# Tuning an antibody Fv against a Thermotogae cupin

The target is a cupin type-2 domain-containing protein from Thermotogae.

Target sequence: MIISKPEKVEPIIIDDGKIEKRILIGSKDGAKNFVMRLFKLKPGANTPYHTHDWEHEIFVLKGKIQVVSKDNKTDVTAGTFIFVKPNEEHQFVNVGNEDAEFICVIPYIEGNE

Starting heavy chain (HC) and light chain (LC), each numbered sequentially: VH: QVQLQQSGAELVKPGASVKLSCKASGYSFTKGTMYWVKQRPGQGLEWIGEIYLSDSKTNFNEKFKSKATLTVDKSSSTAYMQLSSLTSEDSAVYYCTRRYRRIYWGQGTLVTVSA VL: DIQMTQSPASLSVSVGETVTITCRASENIANDIAWYQQKQGKSPQLLVYAASTLKDGVPSRFSGSGSGTQYSLKINSLQSEDFGSYYCQHFYVTPLTFGGGTKLEIK

Predicted starting complex, target first:
């Protein structure tokens, strides 16, 4: 059993510190089905606009995030959950003035966490 | 146990087309990605492109976008790659690779383009 | 597209030596990188993924490290079965490009 806090997990620094990604639970912990990640986005930071054949299950913890898809842009705040289906184009943008945070769960996939 | 069985070696003439197959067994074929890799003799690995097994959406390395066509047949659990307008530069071993949770490689298919 | 620059291209070493192979990505790939071993005439075999996670059944003398744009595969105390070619591949965004490869030969 692992009980811990995000600050004890070293972040993967992306985009010159504009994005922090923490693998809270992943393959190194013996997780064989899911990977739980925490993302922290500074104001104006964005994830890549892309698609893939697995889903994201997302819960927004803090801040204001614009969810960008092929035909839509929707602003959401803390307490919102998001399901990105396989093959959906998606991007997340911090459109607020403070850091935004969300939990993102994906399937276990060799090559990605 | 996942296995990817690729079709046998091909000897083809310049200008022709060839269709390579990759049959999957030991898992559900309806999820994940099949992608293809080229390796010329004594050379490295090149990623050609991928096809999503659920909806047949494709993504290509731009270098191969006009060369390769990717399809799937769910009923036979088989992925295909057709290579068109063959030249000597297309002589290589071609691998299929399945990615769903784990990465699995086929055994490769040798294609030889010779006049 | 993200380019993967792998070095060295070839290496001649003796059994028992320690080897380090590097890959530099043209952009940050967020640790989404795998390392493969390929024996002549065989398909590539996964060794390491997510930069540092060792695939089950791979000997512990193999290790991966790095972050951002710089990544390495290390082989401690090289064994005779370790000779062959090694490749990195990123899985960050398509195309999922490979490094140019490293041929590891017996000295």
């Amino acid at each position: 059993m692992i009980i811990s806090k995000p600050e004890k997990v070293e972040p993967i620094i992306i985009d010159d510190g504009k994005i922090e990604k923490r693998i809270l639970i992943g393959s190194k912990d013996g997780a064989k089905n899911f990977v739980m990640r925490l993302f922290k986005l500074k104001p104006g930071a964005n994830t890549p606009y892309h698609t893939h054949d697995w889903e994201h299950e997302i819960f927004v913890l803090k801040g204001k995030i614009q969810v960008v898809s092929k035909d839509n842009k929707t602003d959401v705040t803390a307490g919102t959950f998001i399901f990105v289906k396989p093959n959906e184009e998606h991007q997340f943008v911090n459109v607020g003035n403070e850091d935004a945070e969300f939990i993102c769960v994906i399937p276990y996939i060799e090559g990605n966490e | 146990q996942v296995q990817l069985q690729q079709s046998g070696a091909e000897l083809v003439k310049p200008g022709a087309s060839v269709k390579l197959s990759c049959k999957a067994s030991g898992y559900s074929f309806t999820k994940g990605t099949m992608y293809w890799v080229k390796q010329r003799p004594g050379q490295g690995l090149e990623w050609i492109g991928e096809i999503y097994l659920s909806d047949s959406k494709t993504n290509f390395n731009e270098k191969f976008k006009s060369k390769a066509t990717l399809t799937v047949d769910k009923s036979s659990s088989t992925a295909y790659m057709q290579l068109s307008s063959l030249t000597s530069e297309d002589s290589a071993v071609y691998y299929c690779t399945r990615r769903y949770r784990r990465i699995y490689w086929g055994q490769g298919t040798l294609v030889t383009v010779s006049a | 597209d993200i380019q993967m620059t792998q070095s060295p291209a070839s290496l001649s070493v003796s059994v028992g030596e320690t080897v380090t192979i590097t890959c530099r990505a043209s952009e940050n790939i967020a640790n989404d990188i795998a390392w493969y071993q390929q024996k002549q005439g065989k398909s590539p075999q996964l060794l390491v993924y997510a930069a540092s996670t060792l695939k089950d059944g791979v000997p512990s003398r193999f290790s991966g490290s790095g972050s951002g744009t710089q990544y390495s595969l290390k082989i401690n105390s090289l064994q005779s079965e370790d000779f062959g070619s090694y490749y990195c591949q990123h899985f960050y965004v398509t195309p999922l490009t490979f490094g140019g490869g490293t041929k590891l030969e017996i000295k």

Nothing here is measured in a lab: every structure and outcome is a computed prediction.

Round 1. The swaps are HC Y52->M / HC R99->E / LC Y49->L. HC Y52 touches target T51, H52, D53 and N87, HC R99 meets target W54, I109, E110 and N112, and LC Y49 lies against target S27, Y108 and E110. The triple mutant is predicted to bind far less avidly than the start and is dropped. It has no reliable pose to inspect, though a negative charge beside target E110 is a plausible problem.

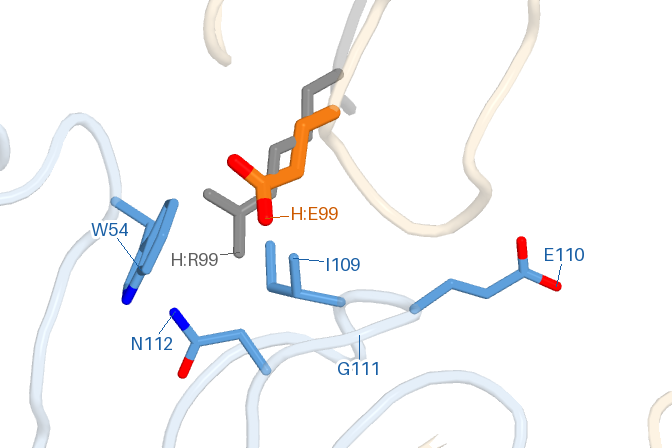
HC R99->E near target W54, I109, E110 and N112, with the old side chain gray, the new one orange and target residues blue. Each close-up shows one of several predicted models, with close polar atoms joined by dashes; a bond that most other predictions lack is treated as absent in the text.

Round 2. Next comes LC D32->E / LC Y49->A / LC A50->N. In CDR-L1, D32 contacts target N112 and E113. Framework Y49 hydrogen-bonds to target Y108, and A50 in CDR-L2 rests on target E113. With these swaps, the binder is expected to bind more avidly, making this the best design so far. LC E32 forms a salt bridge with target K21, while LC N50 hydrogen-bonds to target Y108 and the backbone of I109, G111 and N112. LC A49 keeps only target E110. The longer acid and the new amide probably outweigh the lost ring.

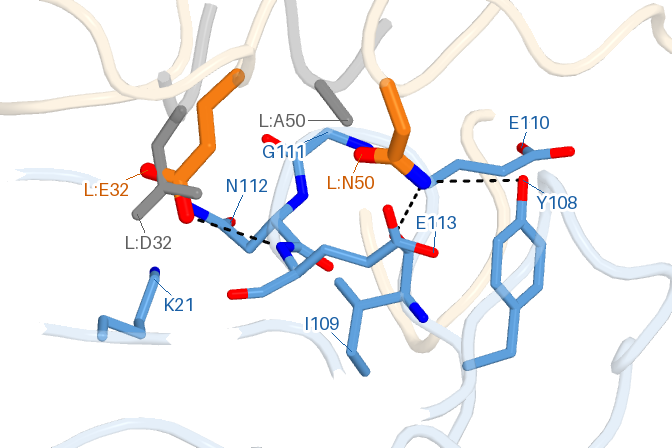
LC A50->N and LC D32->E with target K21 and Y108 through E113.

Round 3. LC K55->L / LC Y92->W changes a CDR-L2 lysine paired with target E110 and a CDR-L3 tyrosine that grazes target I14. Introducing the pair is predicted to lower binding, so neither stays. LC W92 settles against target P48, but LC L55 hardly reaches target E110. The lost salt bridge may be worth more than the added packing.

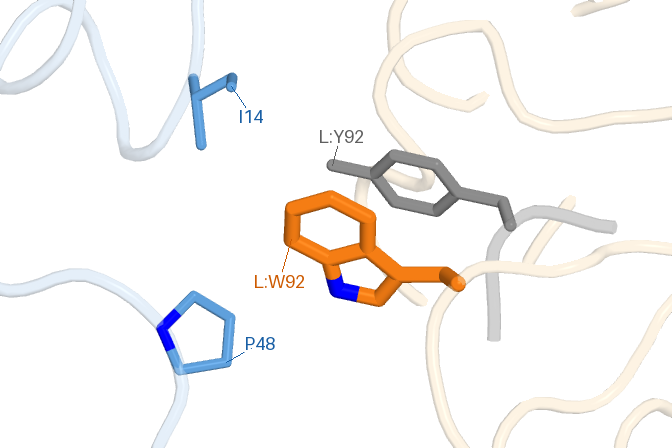
LC Y92->W with target I14 and P48.

Round 4. In HC S28->T / LC E32->D / LC N50->A, the serine has no lasting target contact, LC E32 pairs with target K21, and LC N50 bonds to the backbone of the target's C-terminal tail. This mutant should, by prediction, bind less avidly than the best design so far, and is set aside. HC T28 stays clear of the target, LC D32 keeps target N112 but loses K21, and LC A50 makes no hydrogen bonds. The shorter LC side chains are the likely cause.

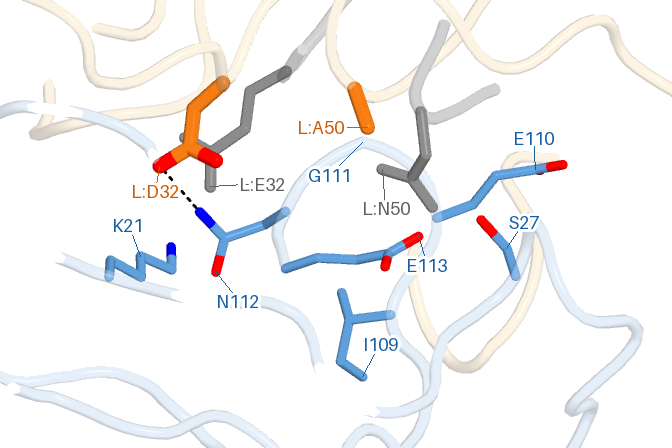
LC N50->A and LC E32->D with target K21, S27 and I109 through E113.

Round 5. The swaps are HC R101->I / LC A49->F. In CDR-H3, R101 pairs with target E55 and leans on P107 and I109, while LC A49 touches target E110. With both changes, the binder is expected to bind about as before, and they are not adopted. HC I101 meets target Y108 and preserves the backbone-to-backbone bond with E110. LC F49 touches both of those residues. New packing may offset the losses, or the arginine side chain may matter little.

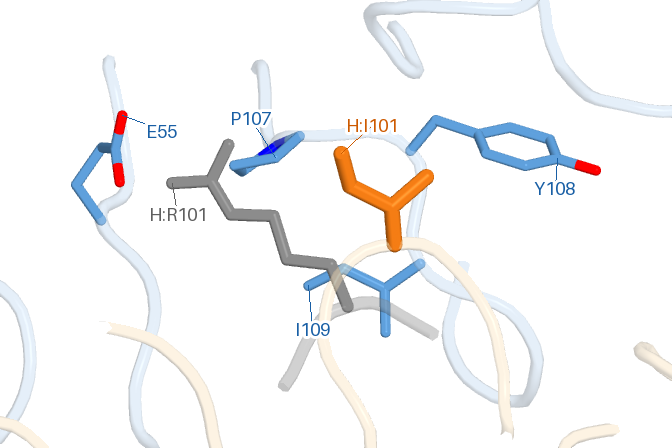
HC R101->I with target E55, P107, Y108 and I109.

Round 6. This round tries HC Y52->H / LC I33->D / LC T53->L. HC Y52 now only skims target T51, H52 and N87, LC I33 brushes target G111, and LC T53 hydrogen-bonds to target S27. Introducing the three lowers predicted binding, and they are discarded. CDR-H2 gains bonds to target D53 and N87, but LC L53 trades the S27 bond for contact with target K28, and LC N50 loses two bonds to the tail's backbone. The LC losses seem to dominate.

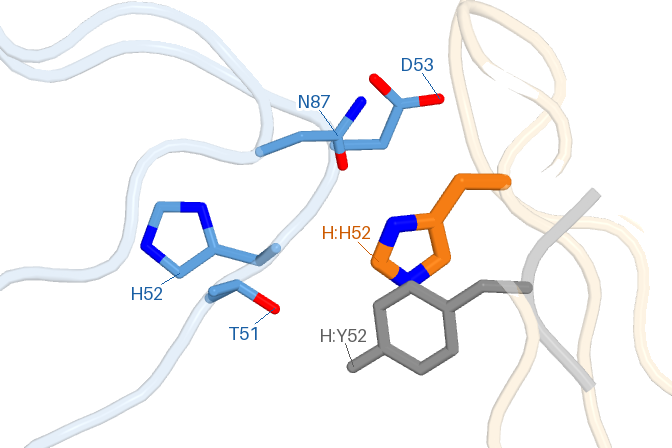
HC Y52->H with target T51, H52, D53 and N87.

Round 7. HC G32->W / HC R99->Y / HC R101->L replaces a glycine whose backbone bonds to target D53, an arginine bonded to target N112, and another paired with target E55. The mutant is predicted to bind far less avidly than the best design so far and goes no further. Its placement is too uncertain for contacts to explain why. Bulky rings may crowd the site, and removing two positive charges may suit this acidic surface poorly.

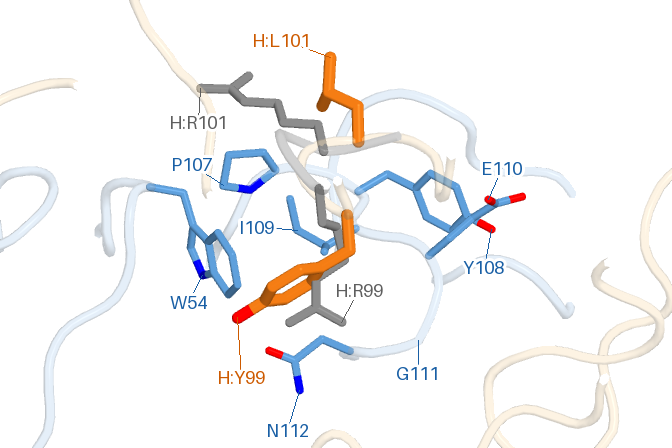
HC R99->Y and HC R101->L with target W54 and P107 through N112.

Round 8. HC Y52->N / HC S54->Y alters two CDR-H2 residues that make only glancing contact around target N87. With this pair, the binder is expected to bind more avidly, and both swaps join the best design so far. HC N52 hydrogen-bonds to target N87, and HC Y54 lies against it. The bond to target D53 passes from HC G32 to HC T33. An amide partner beside an aromatic ring plausibly holds the target's asparagine better, though neither swap is tested alone.

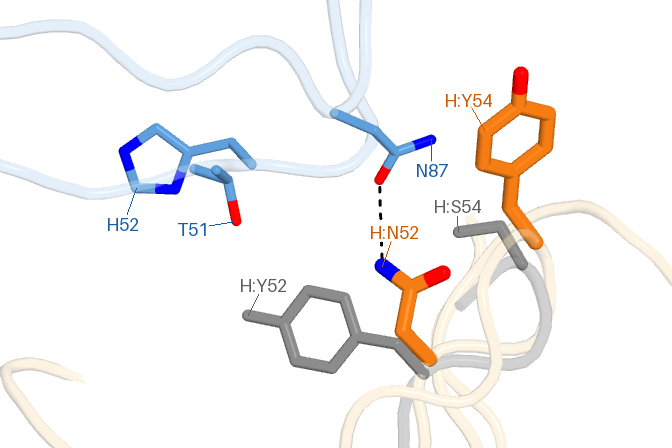
HC Y52->N and HC S54->Y with target T51, H52 and N87.

Round 9. The swaps are LC N31->M / LC A49->K / LC N50->L. The old residues respectively graze target I12, touch target E110 and bond to the tail's backbone. Introducing them is predicted to lower binding sharply, so none is kept. LC M31 rests on target I12, and LC K49 bonds to target Y108 and pairs with E110. Leucine, however, cannot make the side-chain hydrogen bonds of LC N50, and HC R101 loses several contacts too. The additions apparently cannot make up for a looser tail.

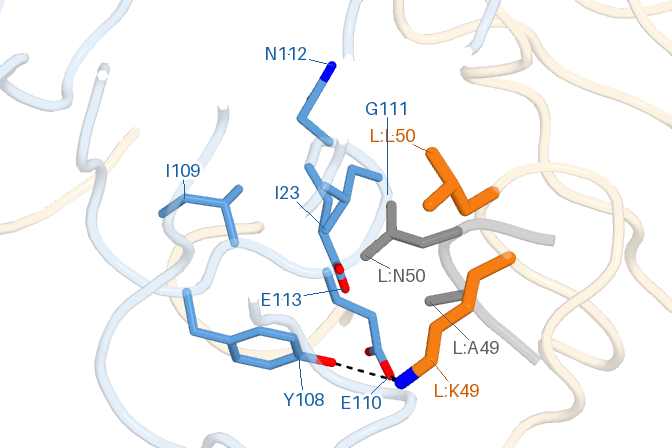
LC N50->L and LC A49->K with target I23 and Y108 through E113.

Round 10. HC Y54->N / LC E32->D / LC N50->A changes the partners of target N87, K21 and the tail's backbone, in that order. The mutant's computed binding is far weaker than that of the best design so far, which stands. HC N54 has no stable contact, the K21 bridge and LC N50's bonds vanish, and HC R99 releases the backbone of target E110. Weakening two patches at once may explain the size of the drop.

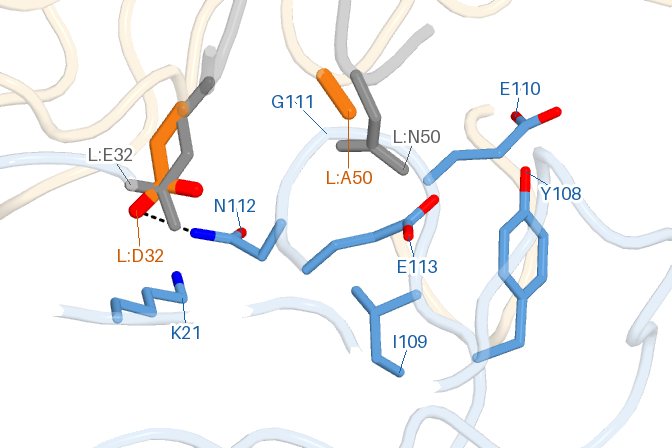
LC E32->D and LC N50->A with target K21 and Y108 through E113.

Round 11. HC R99->K / LC E32->D / LC N50->A combines the same LC pair with a change to the arginine that contacts target I109, E110 and N112. With these swaps, the binder is expected to bind much less avidly, and they are dropped. HC K99 retains only the bond to target N112, and both new LC residues merely skim the tail. Lysine keeps the charge but lacks arginine's broad hydrogen-bonding group, which may compound the LC losses.

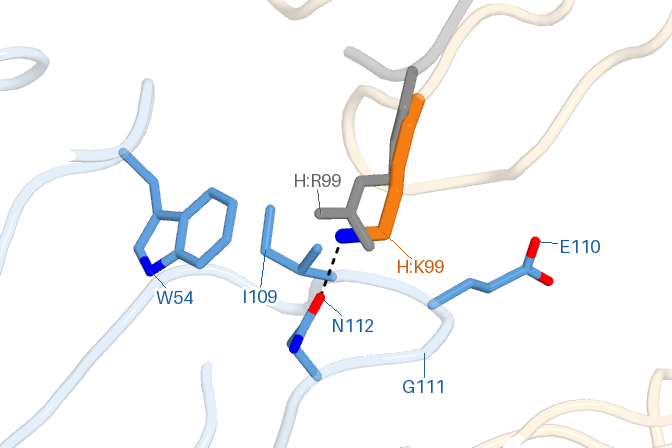
HC R99->K with target W54 and I109 through N112.

Round 12. Next is HC S56->G / LC A49->Y / LC N50->A. The serine has no regular target partner, LC A49 touches target E110, and LC N50 holds the tail's backbone. Introducing the set greatly lowers predicted binding, so it is left behind. LC Y49 regains its bond to target Y108, but LC A50 only rests on target E113. Since LC E32 is still present, the result suggests that the glutamate and a restored tyrosine cannot stand in for LC N50.

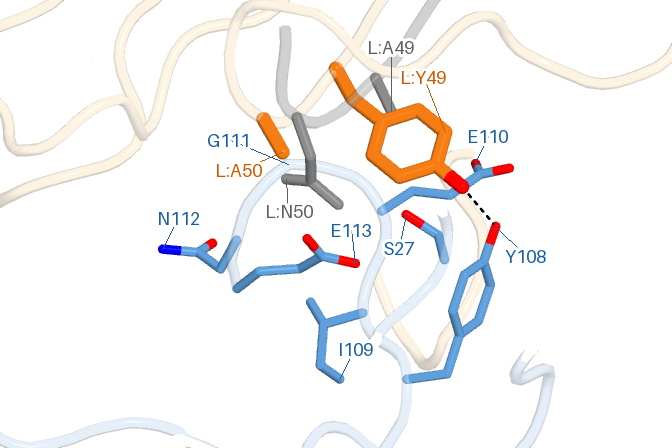
LC A49->Y and LC N50->A with target S27 and Y108 through E113.

Round 13. HC N52->H / HC Y100->K replaces an asparagine bonded to target N87 and a CDR-H3 tyrosine that brushes target D53. The double mutant is predicted to bind less avidly than the best design so far and is not retained. Both new side chains make only faint contact, and HC T33 loses its bond to target D53. That loss and the missing N87 bond are likely contributors.

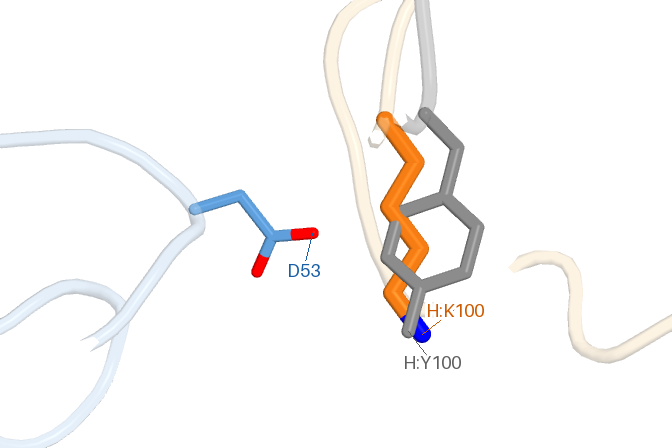
HC Y100->K with target D53.

Round 14. The swaps are HC Y54->S / LC E32->D / LC N50->A, at residues that engage target N87, K21 and the tail. With them, the binder is modelled as binding far less avidly, so the best design so far is unchanged. HC S54 does hydrogen-bond to target N87, but the K21 bridge and LC N50's bonds disappear again, as does HC R99's bond to target E110. A small polar contact at N87 seems insufficient compensation.

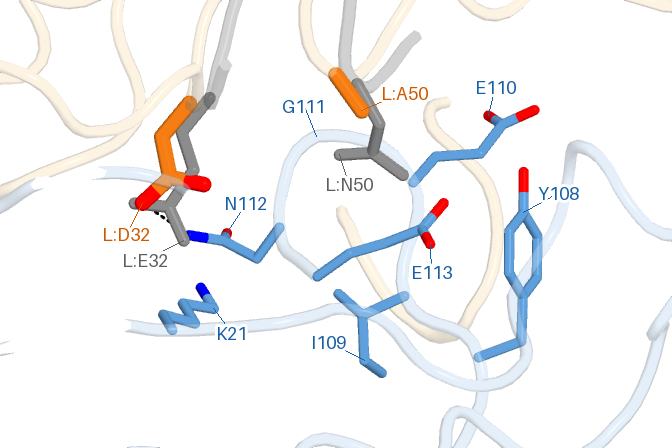
LC N50->A and LC E32->D with target K21 and Y108 through E113.

Round 15. HC D55->N / LC A51->L / LC L96->Q changes positions in CDR-H2, CDR-L2 and CDR-L3, none in consistent contact with the target. Introducing them is predicted to raise binding, and all three are carried forward. HC N55 just grazes target N87, the LC residues remain out of contact, and HC R101 loses its salt bridge to target E55. The contacts do not explain the gain, although removing a negative charge near an acidic surface could help.

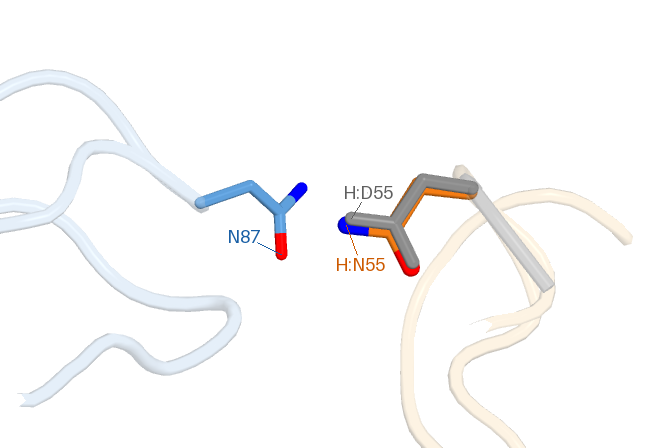
HC D55->N with target N87.

Round 16. HC T33->R / LC E32->K replaces a CDR-H1 threonine bonded to target D53 and the glutamate paired with target K21. The mutant is expected to bind less avidly than the best design so far and is set aside. HC R33 scarcely reaches target T51 and D53. LC K32 still bonds to target N112 but sits close to the positive K21, while HC R99 loses its hold on the tail. Charge repulsion and lost hydrogen bonds probably both contribute.

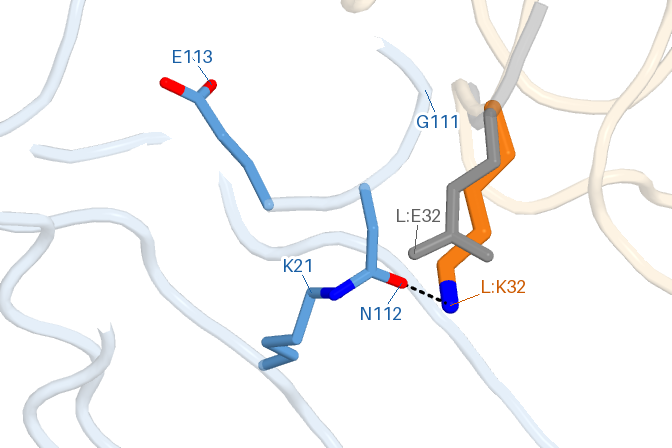
LC E32->K with target K21, G111, N112 and E113.

The best design overall comes from round 15 and is predicted to bind far better than the start, with a confidently modelled interface. It carries HC Y52->N / HC S54->Y / HC D55->N and LC D32->E / LC Y49->A / LC A50->N / LC A51->L / LC L96->Q.

Final sequence: VH: QVQLQQSGAELVKPGASVKLSCKASGYSFTKGTMYWVKQRPGQGLEWIGEINLYNSKTNFNEKFKSKATLTVDKSSSTAYMQLSSLTSEDSAVYYCTRRYRRIYWGQGTLVTVSA VL: DIQMTQSPASLSVSVGETVTITCRASENIANEIAWYQQKQGKSPQLLVANLSTLKDGVPSRFSGSGSGTQYSLKINSLQSEDFGSYYCQHFYVTPQTFGGGTKLEIK

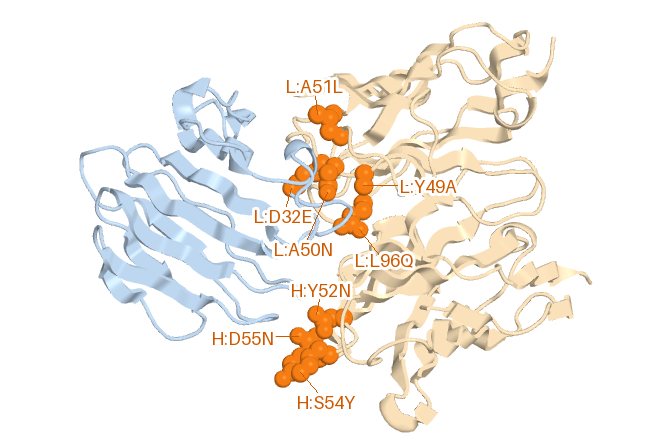
The whole final complex, with the target pale blue, the binder pale orange and side chains that differ from the start as orange spheres.

Above all, the predictions favor a binder that holds the target's tail, Y108 through E113, with well-placed polar groups. That means asparagine at LC 50 for the tail's backbone, and glutamate at LC 32, long enough to reach target K21 as well as N112. They also favor keeping arginine at HC 99 along the tail, lysine at LC 55 opposite target E110, and threonine at LC 53 for target S27. HC R102 adds another salt bridge to target E110, while HC 101 and 103 bond to it through their backbones. LC 49 and HC 101 look more forgiving, accepting phenylalanine and isoleucine together.

At the second patch, the predictions favor asparagine at HC 52 and tyrosine at HC 54 around target N87, with threonine at HC 33 bonding to target D53. Because the swaps come in groups, each single-position preference is an inference. On that basis, the choices to avoid are alanine or leucine at LC 50, a shorter acid or a positive charge at LC 32, replacements for HC R99, and extra hydrophobic contact bought at the cost of the light chain's hydrogen bonds and salt bridges.